Changes to a nanobody against bacterial 6-carboxy-5,6,7,8-tetrahydropterin synthase

Target sequence: MFQAKVVDSFSAAHRLRGYQGDCERLHGHNYRVEVTVKSHTLDGTGIVMDFRDLKTLLKKTLDELDHRYLNDLPWFQEQNPSAEHIARAIFEHLSPSIPSPVTLKEVVVWENEACCVSYSHQEETA

Starting nanobody, numbered sequentially rather than by an antibody scheme: QVQLVESGGGSVQAGGSLRLSCAASGRTSAILLMAWFRQAPGKERENVAVIMIKRGDTYYAESVKGRFTISRDNAKNTVYLQMNSLKPEDTAVYYCAALVLSGDDRYGGDFEMYWGQGTQVTVSS

Computed backbone of the complex, before any changes:
Amino acid sequence: MFQAKVVDSFSAAHRLRGYQGDCERLHGHNYRVEVTVKSHTLDGTGIVMDFRDLKTLLKKTLDELDHRYLNDLPWFQEQNPSAEHIARAIFEHLSPSIPSPVTLKEVVVWENEACCVSYSHQEETA
Amino acid sequence: QVQLVESGGGSVQAGGSLRLSCAASGRTSAILLMAWFRQAPGKERENVAVIMIKRGDTYYAESVKGRFTISRDNAKNTVYLQMNSLKPEDTAVYYCAALVLSGDDRYGGDFEMYWGQGTQVTVSS
Repeated sequence: MFQAKVVDSFSAAHRLRGYQGDCERLHGHNYRVEVTVKSHTLDGTGIVMDFRDLKTLLKKTLDELDHRYLNDLPWFQEQNPSAEHIARAIFEHLSPSIPSPVTLKEVVVWENEACCVSYSHQEETA
Repeated sequence: QVQLVESGGGSVQAGGSLRLSCAASGRTSAILLMAWFRQAPGKERENVAVIMIKRGDTYYAESVKGRFTISRDNAKNTVYLQMNSLKPEDTAVYYCAALVLSGDDRYGGDFEMYWGQGTQVTVSS
């Protein structure tokens, strides 16, 4: 199994539901996003996938979020735009764009230097 | 590293209009959004309106939708709050706020909220 990873970032604001005081709810981050793809095979040039292509797909996905107020996006109508939900939403929006036989393995979202969350689909076990 | 100065507050009869201004200075290129908050006596500060500076998207508290409009003048680094159909319950100190990227632009850099000193709006019956 071969894996390839790219990194990009975006800035966004969100409101933390369930807290008192709107000033305490309105928050912003410069999120770091790490995306890992995997394949059992390499292409004719001996790579998993061109990093430029993967970064282009990621950037297109993140442009939907960048400099937005996340709470009002269709992505977050039914769920808080927490780092967990952001990671899952990026995974779900990016995954269909990954060309076969490559698959999306994992999305990691960092809120700061010390804290991140990851999302991946549970693999079926043998 | 960002200073915010509000103006335009005052007294008005119910049904009237006022326009608040907030001029930003300092490190204004690092502003993600600007917003208006208000605090009535004995109540917690509440967000009234938000404008995303880069994209221009706007968002409003339900209590002011259709009556208040936030807008910006990019040439002057100024945002406005147009308040129409004012009600006595709109009486409050109105604060301009900006969410500004702290000086570290690494991934995970935080945004800090900067506040103006506030301007009083009084709506009489």

All structures and binding effects were predicted by computer, not measured.

1. The first mutant carried Y59V in the binder's CDR2, where the tyrosine had rested against target Y69 and D72. Predicted engagement of the target intensified relative to the starting design. Valine kept only the Y69 contact, while binder D57 gained a hydrogen bond to that residue's backbone and binder M113 left target L26. The smaller side chain may have let CDR2 settle closer. This mutant became the baseline.

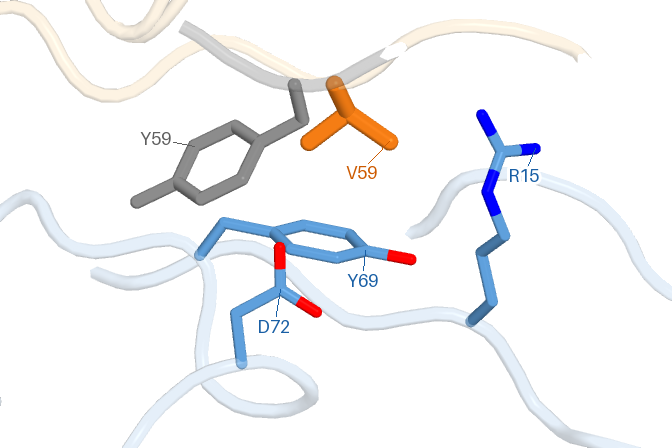
Y59V beside target R15, Y69 and D72, with the old side chain in gray, the new one in orange and target residues in blue. These views use one predicted model apiece and draw its polar contacts as dashes; the text counts only contacts that most of the models share.

2. R106L, G108P and D110E were combined in CDR3. Binder R106 and G108 had both hydrogen-bonded through their backbones to target N30, and D110 had made no steady contact. Predicted binding surpassed that of the baseline. P108 nestled against target R32, W110, N112 and E113, E110 reached target H29, and L106 had no lasting partner. Binder Y107 traded its contact with target R32 for a backbone bond to N30. Proline may have added surface and stiffened the loop, though this mutant could not separate the changes. All three entered the baseline.

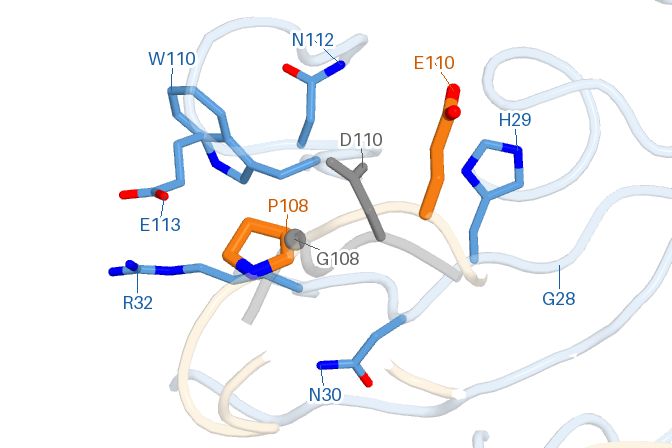
G108P and D110E with target H29, N30, R32, W110, N112 and E113.

3. Evaluated V59Y, returning tyrosine to a CDR2 position where valine touched only target Y69. This binder was predicted to bind far more weakly than the baseline. The ring regained target D72, but binder M52 lost target H67 and binder Y107 lost its bond to target N30. Bulk here may have disturbed the seating of both loops, although the contacts did not explain so large a drop. Valine stayed.

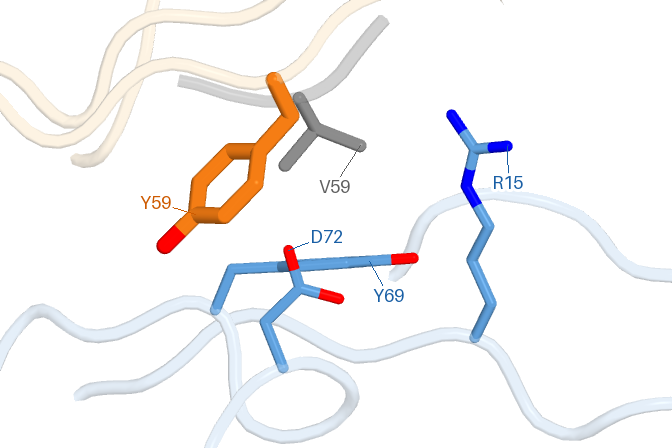
V59Y near target R15, Y69 and D72.

4. This mutant combined R55K, V59W and P108N. Binder R55 had hydrogen-bonded to the backbones of target D63 and D66 and lain against H67 and the like-charged R68. V59 had touched target Y69, and P108 the patch around target W110. Predicted engagement waned. Lysine preserved both hydrogen bonds and tryptophan added target R15, but asparagine lost target R32 and W110, and binder G109 lost its bond to target N30. Either removing proline or enlarging position 59 could have been responsible. None was kept.

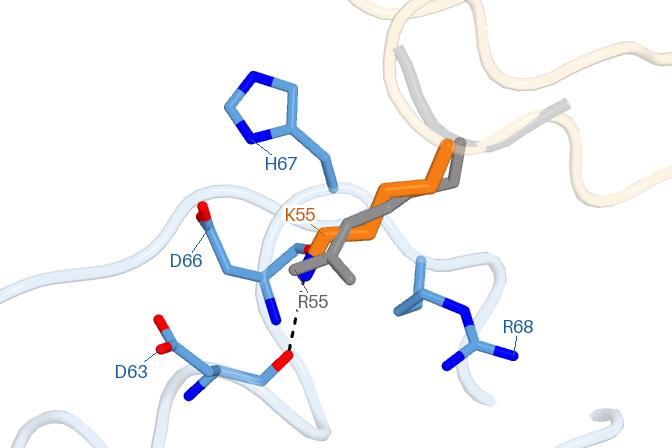
R55K among target D63, D66, H67 and R68.

5. G109L replaced a CDR3 glycine whose backbone had hydrogen-bonded to those of target N30 and E111. Modelled binding trailed that of the baseline. Leucine only grazed N30, both bonds disappeared, and binder Y107 also lost its bond to N30. A large side chain probably kept the loop from lying close enough to pair with the target's strands. Glycine was retained.

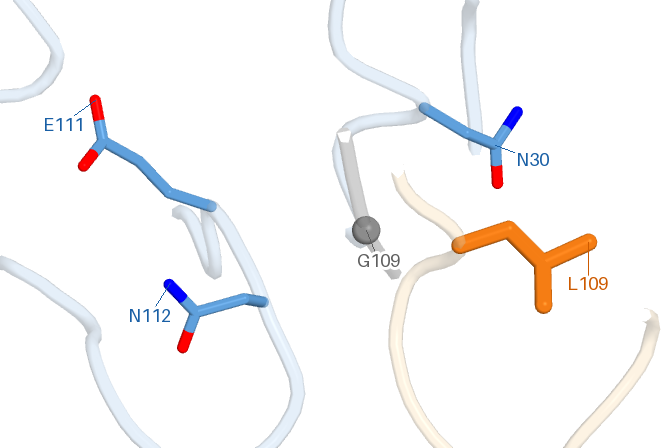
G109L next to target N30, E111 and N112.

6. Evaluated L32S in CDR1 with D105L and E110L in CDR3. Binder L32 had sat against target S11, A12, A13 and H67, D105 had bonded through its backbone to target N30, and E110 had touched target H29. This binder was expected to bind far more weakly than the baseline. It could not be placed reliably on the target, so no new contacts could be read. Losing the nonpolar bulk of L32 was one plausible cause among three. The baseline stood.

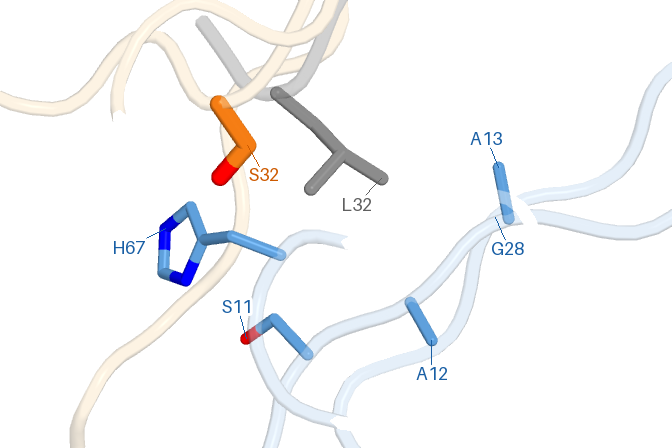
The site of L32S, with target S11, A12, A13, G28 and H67.

7. K54S in CDR2 was paired with L99N and P108Q in CDR3. The old residues had contacted target H67, H27 and the W110 patch, respectively. Computed engagement waned. N99 hydrogen-bonded to the backbone of target G28, but S54 merely brushed target H67, and Q108 skimmed target E111, N112 and E113. Binder Y107 again lost its N30 bond. One new polar contact apparently did not make up for looser packing, though no single change could be blamed. All were dropped.

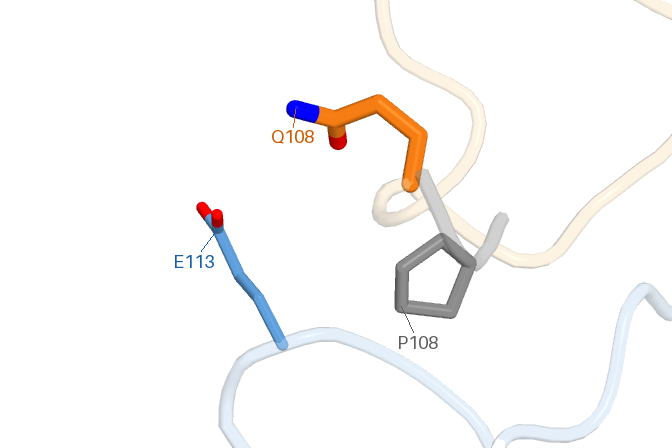
P108Q near target E113, with the old binder superimposed on the new pose.

8. The next mutant carried L32N, R55S and F111M. Binder L32 had covered target S11 through A13 and H67, and R55 had bonded to target D63 and D66. In CDR3, F111 had lain across target S11, G28, H29 and N30, with a backbone bond to G28. Predicted binding trailed the baseline by a wide margin. Methionine kept that bond and much of the packing, but N32 and S55 hardly reached the target. Weakening CDR1 and CDR2 together around target H67 was the likelier cause. The changes were discarded.

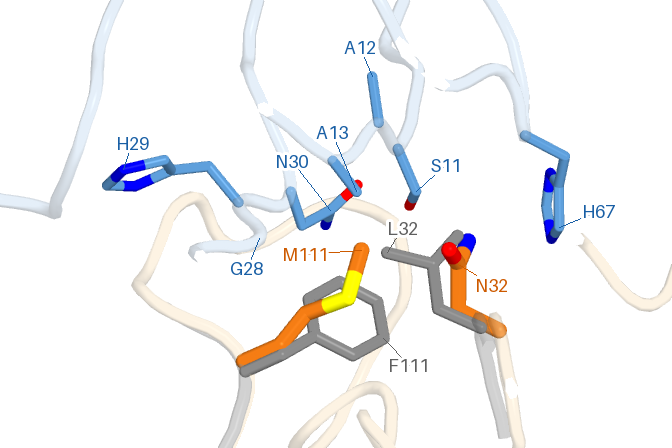
F111M and L32N with target S11, A12, A13, G28, H29, N30 and H67.

9. Evaluated L99S, at a CDR3 position where leucine leaned on target H27. This binder was predicted to bind about as strongly as the baseline. Serine gave up H27 and made only slight contact with target G28, suggesting that the leucine's packing contributed little. The baseline kept L99.

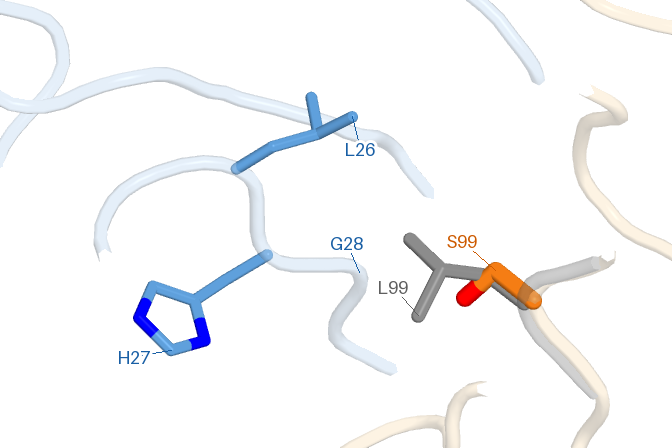
L99S near target L26, H27 and G28.

10. P108G alone reversed one change from mutant 2, removing the ring that had met target R32, W110, N112 and E113. Predicted engagement waned. Glycine scarcely touched target N30, and binder Y107 and G109 both lost their backbone bonds to it, although Y107 regained target R32. This isolated a contribution from proline, which probably both filled the patch and held its neighbors in position for hydrogen bonding. P108 stayed.

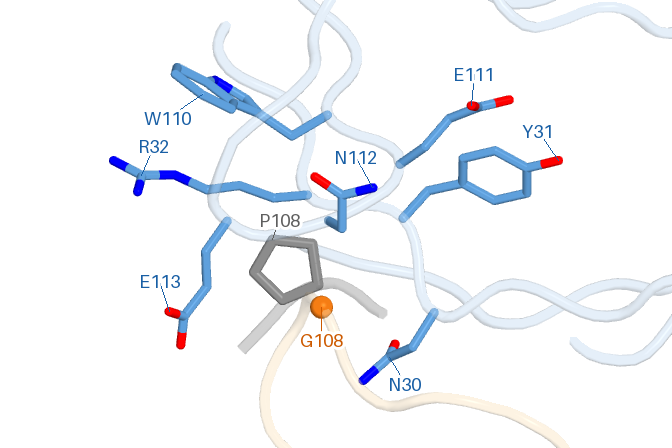
P108G with target N30, R32, W110, E111, N112 and E113.

11. L32I in CDR1 was combined with V50A and K54L in CDR2. Binder L32 had contacted target S11 through A13 and H67, V50 had touched target L26, and K54 had lain along target H67. Modelled binding resembled that of the baseline. Isoleucine kept all its predecessor's partners except A13, L54 still met H67, and alanine largely withdrew from L26. Unlike the serine and asparagine tried earlier, isoleucine preserved nonpolar bulk at position 32, which may have been what mattered. None was adopted.

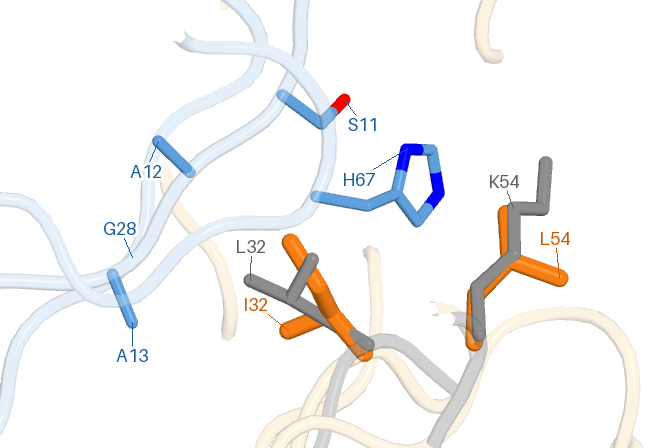
L32I and K54L beside target S11, A12, A13, G28 and H67.

12. Evaluated L33R in CDR1 with L99R and G109D in CDR3. The two leucines had touched target L26 and H27, respectively, and G109 had paired with the backbones of target N30 and E111. This binder was predicted to bind far more weakly than the baseline. No trustworthy bound arrangement emerged. Charges may have been hard to accommodate at these close contacts, particularly an aspartate near acidic target E111, but their effects were not separable. The baseline was unchanged.

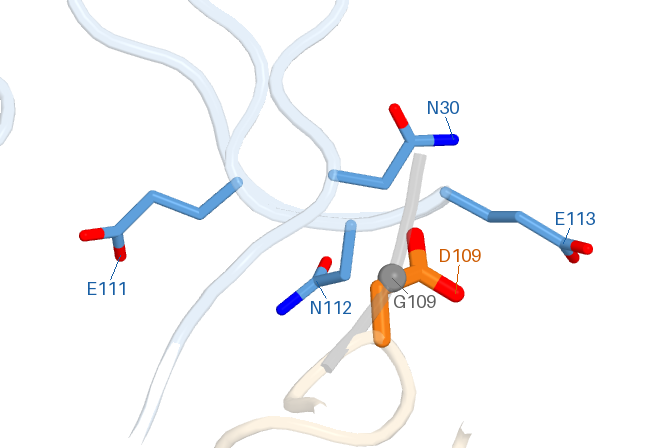
The site of G109D, with target N30, E111, N112 and E113.

13. D105Y replaced a CDR3 aspartate whose only contact had been a backbone hydrogen bond to target N30. Predicted engagement intensified. Tyrosine made the same bond and found no new steady partner, while binder M52 lost target H67, so the contacts did not explain the gain. Removing a negative charge or altering the loop's preferred shape might have helped. This mutant became the baseline.

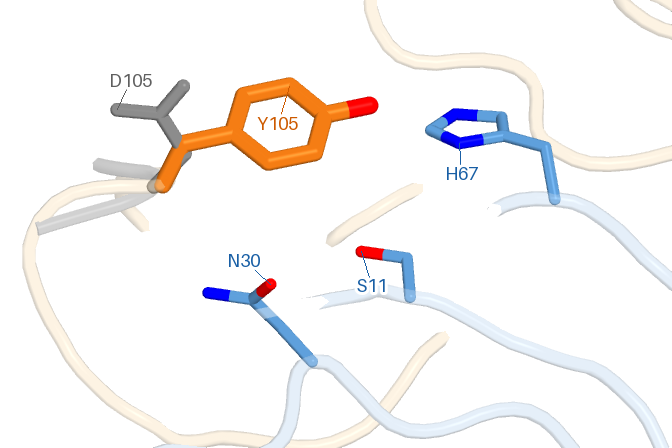
D105Y near target S11, N30 and H67.

14. G109S added a small polar side chain to the CDR3 residue that bonded to the backbones of target N30 and E111. Computed binding resembled that of the baseline. Serine kept the N30 bond and lost the one to E111, while binder P108 gained a backbone bond to target E113. Set beside G109L, this suggested room for a small side chain but not a bulky one. Glycine remained.

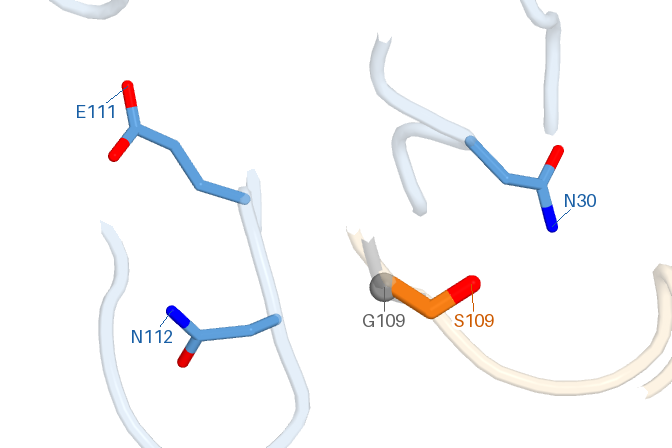
G109S next to target N30, E111 and N112.

15. Evaluated Y107E in CDR3, where tyrosine bonded through its backbone to target N30 and rested on target E113. This binder was expected to bind about as strongly as the baseline. Glutamate preserved the bond, and bringing its negative charge near E113 carried no evident net cost. The backbone seemed to matter more here than the side chain. Y107 was retained.

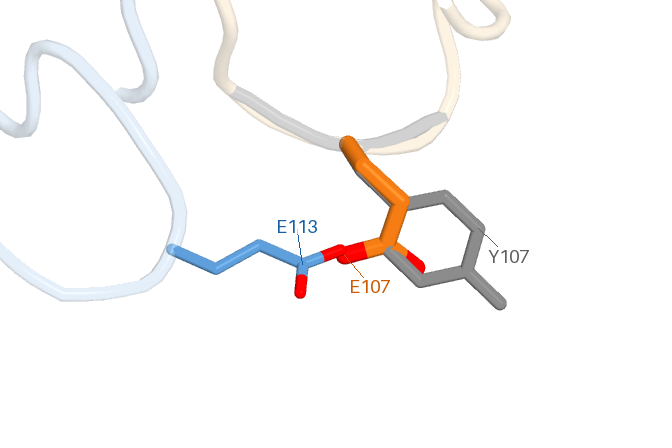
Y107E beside target E113.

16. L99W, Y107K and F111N were combined in CDR3. Binder L99 had touched target H27, Y107 had engaged target N30 and E113, and F111 had covered target S11 and G28 through N30. Predicted engagement waned. Tryptophan shifted to target L26, and lysine formed a salt bridge with target E113. Asparagine kept the backbone bond to target G28 but lost S11 and N30, and binder K54 lost a salt bridge to target D66. Since positions 99 and 107 had each tolerated a change, the missing phenyl ring was a reasonable, unproven suspect. None was carried forward.

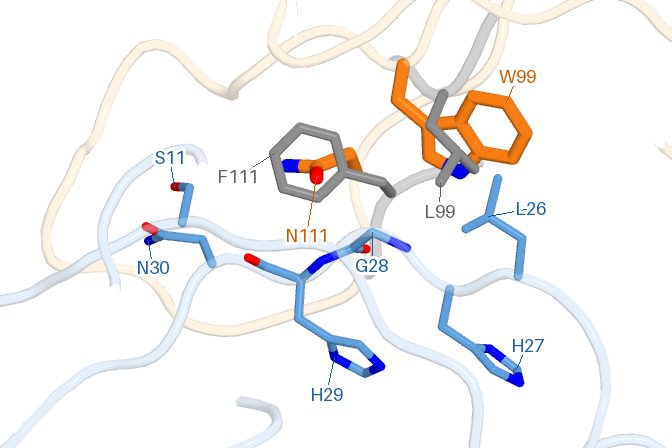
F111N and L99W with target S11, L26, H27, G28, H29 and N30.

17. P108G was tested again, now alongside Y105, with proline still seated on target R32, W110, N112 and E113. Predicted binding trailed that of the baseline. This time glycine formed a backbone bond to target N30, but the packing was gone, binder Y107 lost target N30 and E113, and binder G109 lost its bond to target E111. Proline again appeared to organize the surrounding loop, and it was kept.

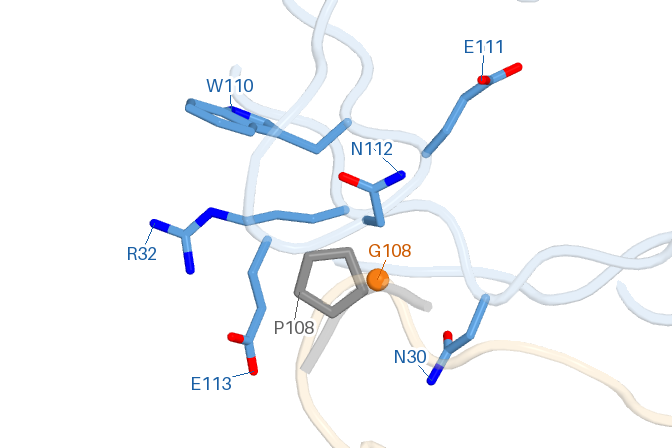
P108G with target N30, R32, W110, E111, N112 and E113.

The best design was mutant 13, carrying Y59V, D105Y, R106L, G108P and D110E. Its interface was modelled with confidence, and it was predicted to bind far better than the starting nanobody.

Final sequence: QVQLVESGGGSVQAGGSLRLSCAASGRTSAILLMAWFRQAPGKERENVAVIMIKRGDTVYAESVKGRFTISRDNAKNTVYLQMNSLKPEDTAVYYCAALVLSGDYLYPGEFEMYWGQGTQVTVSS

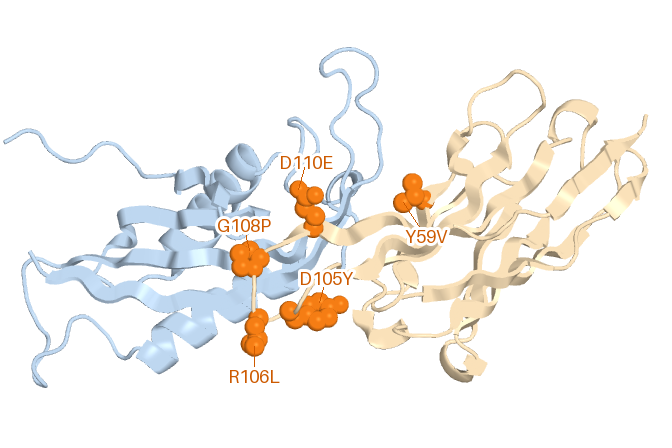
The whole final complex, with the target in pale blue, the binder in pale orange and side chains that differ from the start as orange spheres.

Overall, the predictions favored a CDR3 that hydrogen-bonded through its backbone to target G28, N30 and E111. Within that loop they favored proline at 108 against the target's W110 patch, glycine or serine at 109, and tyrosine over aspartate at 105. Binder positions 99 and 107 appeared more tolerant. In CDR2, valine at 59 suited target Y69.

With less certainty, because these were only changed in combination, the predictions favored leucine or isoleucine at binder position 32 against target S11, A12 and H67, a large nonpolar residue at 111, and a long basic residue at 55 reaching the backbones of target D63 and D66. They argued against bulk at 59 or 109 and against replacing P108 and, more tentatively, against small polar residues at 32 or adding charges together at 33, 99 and 109.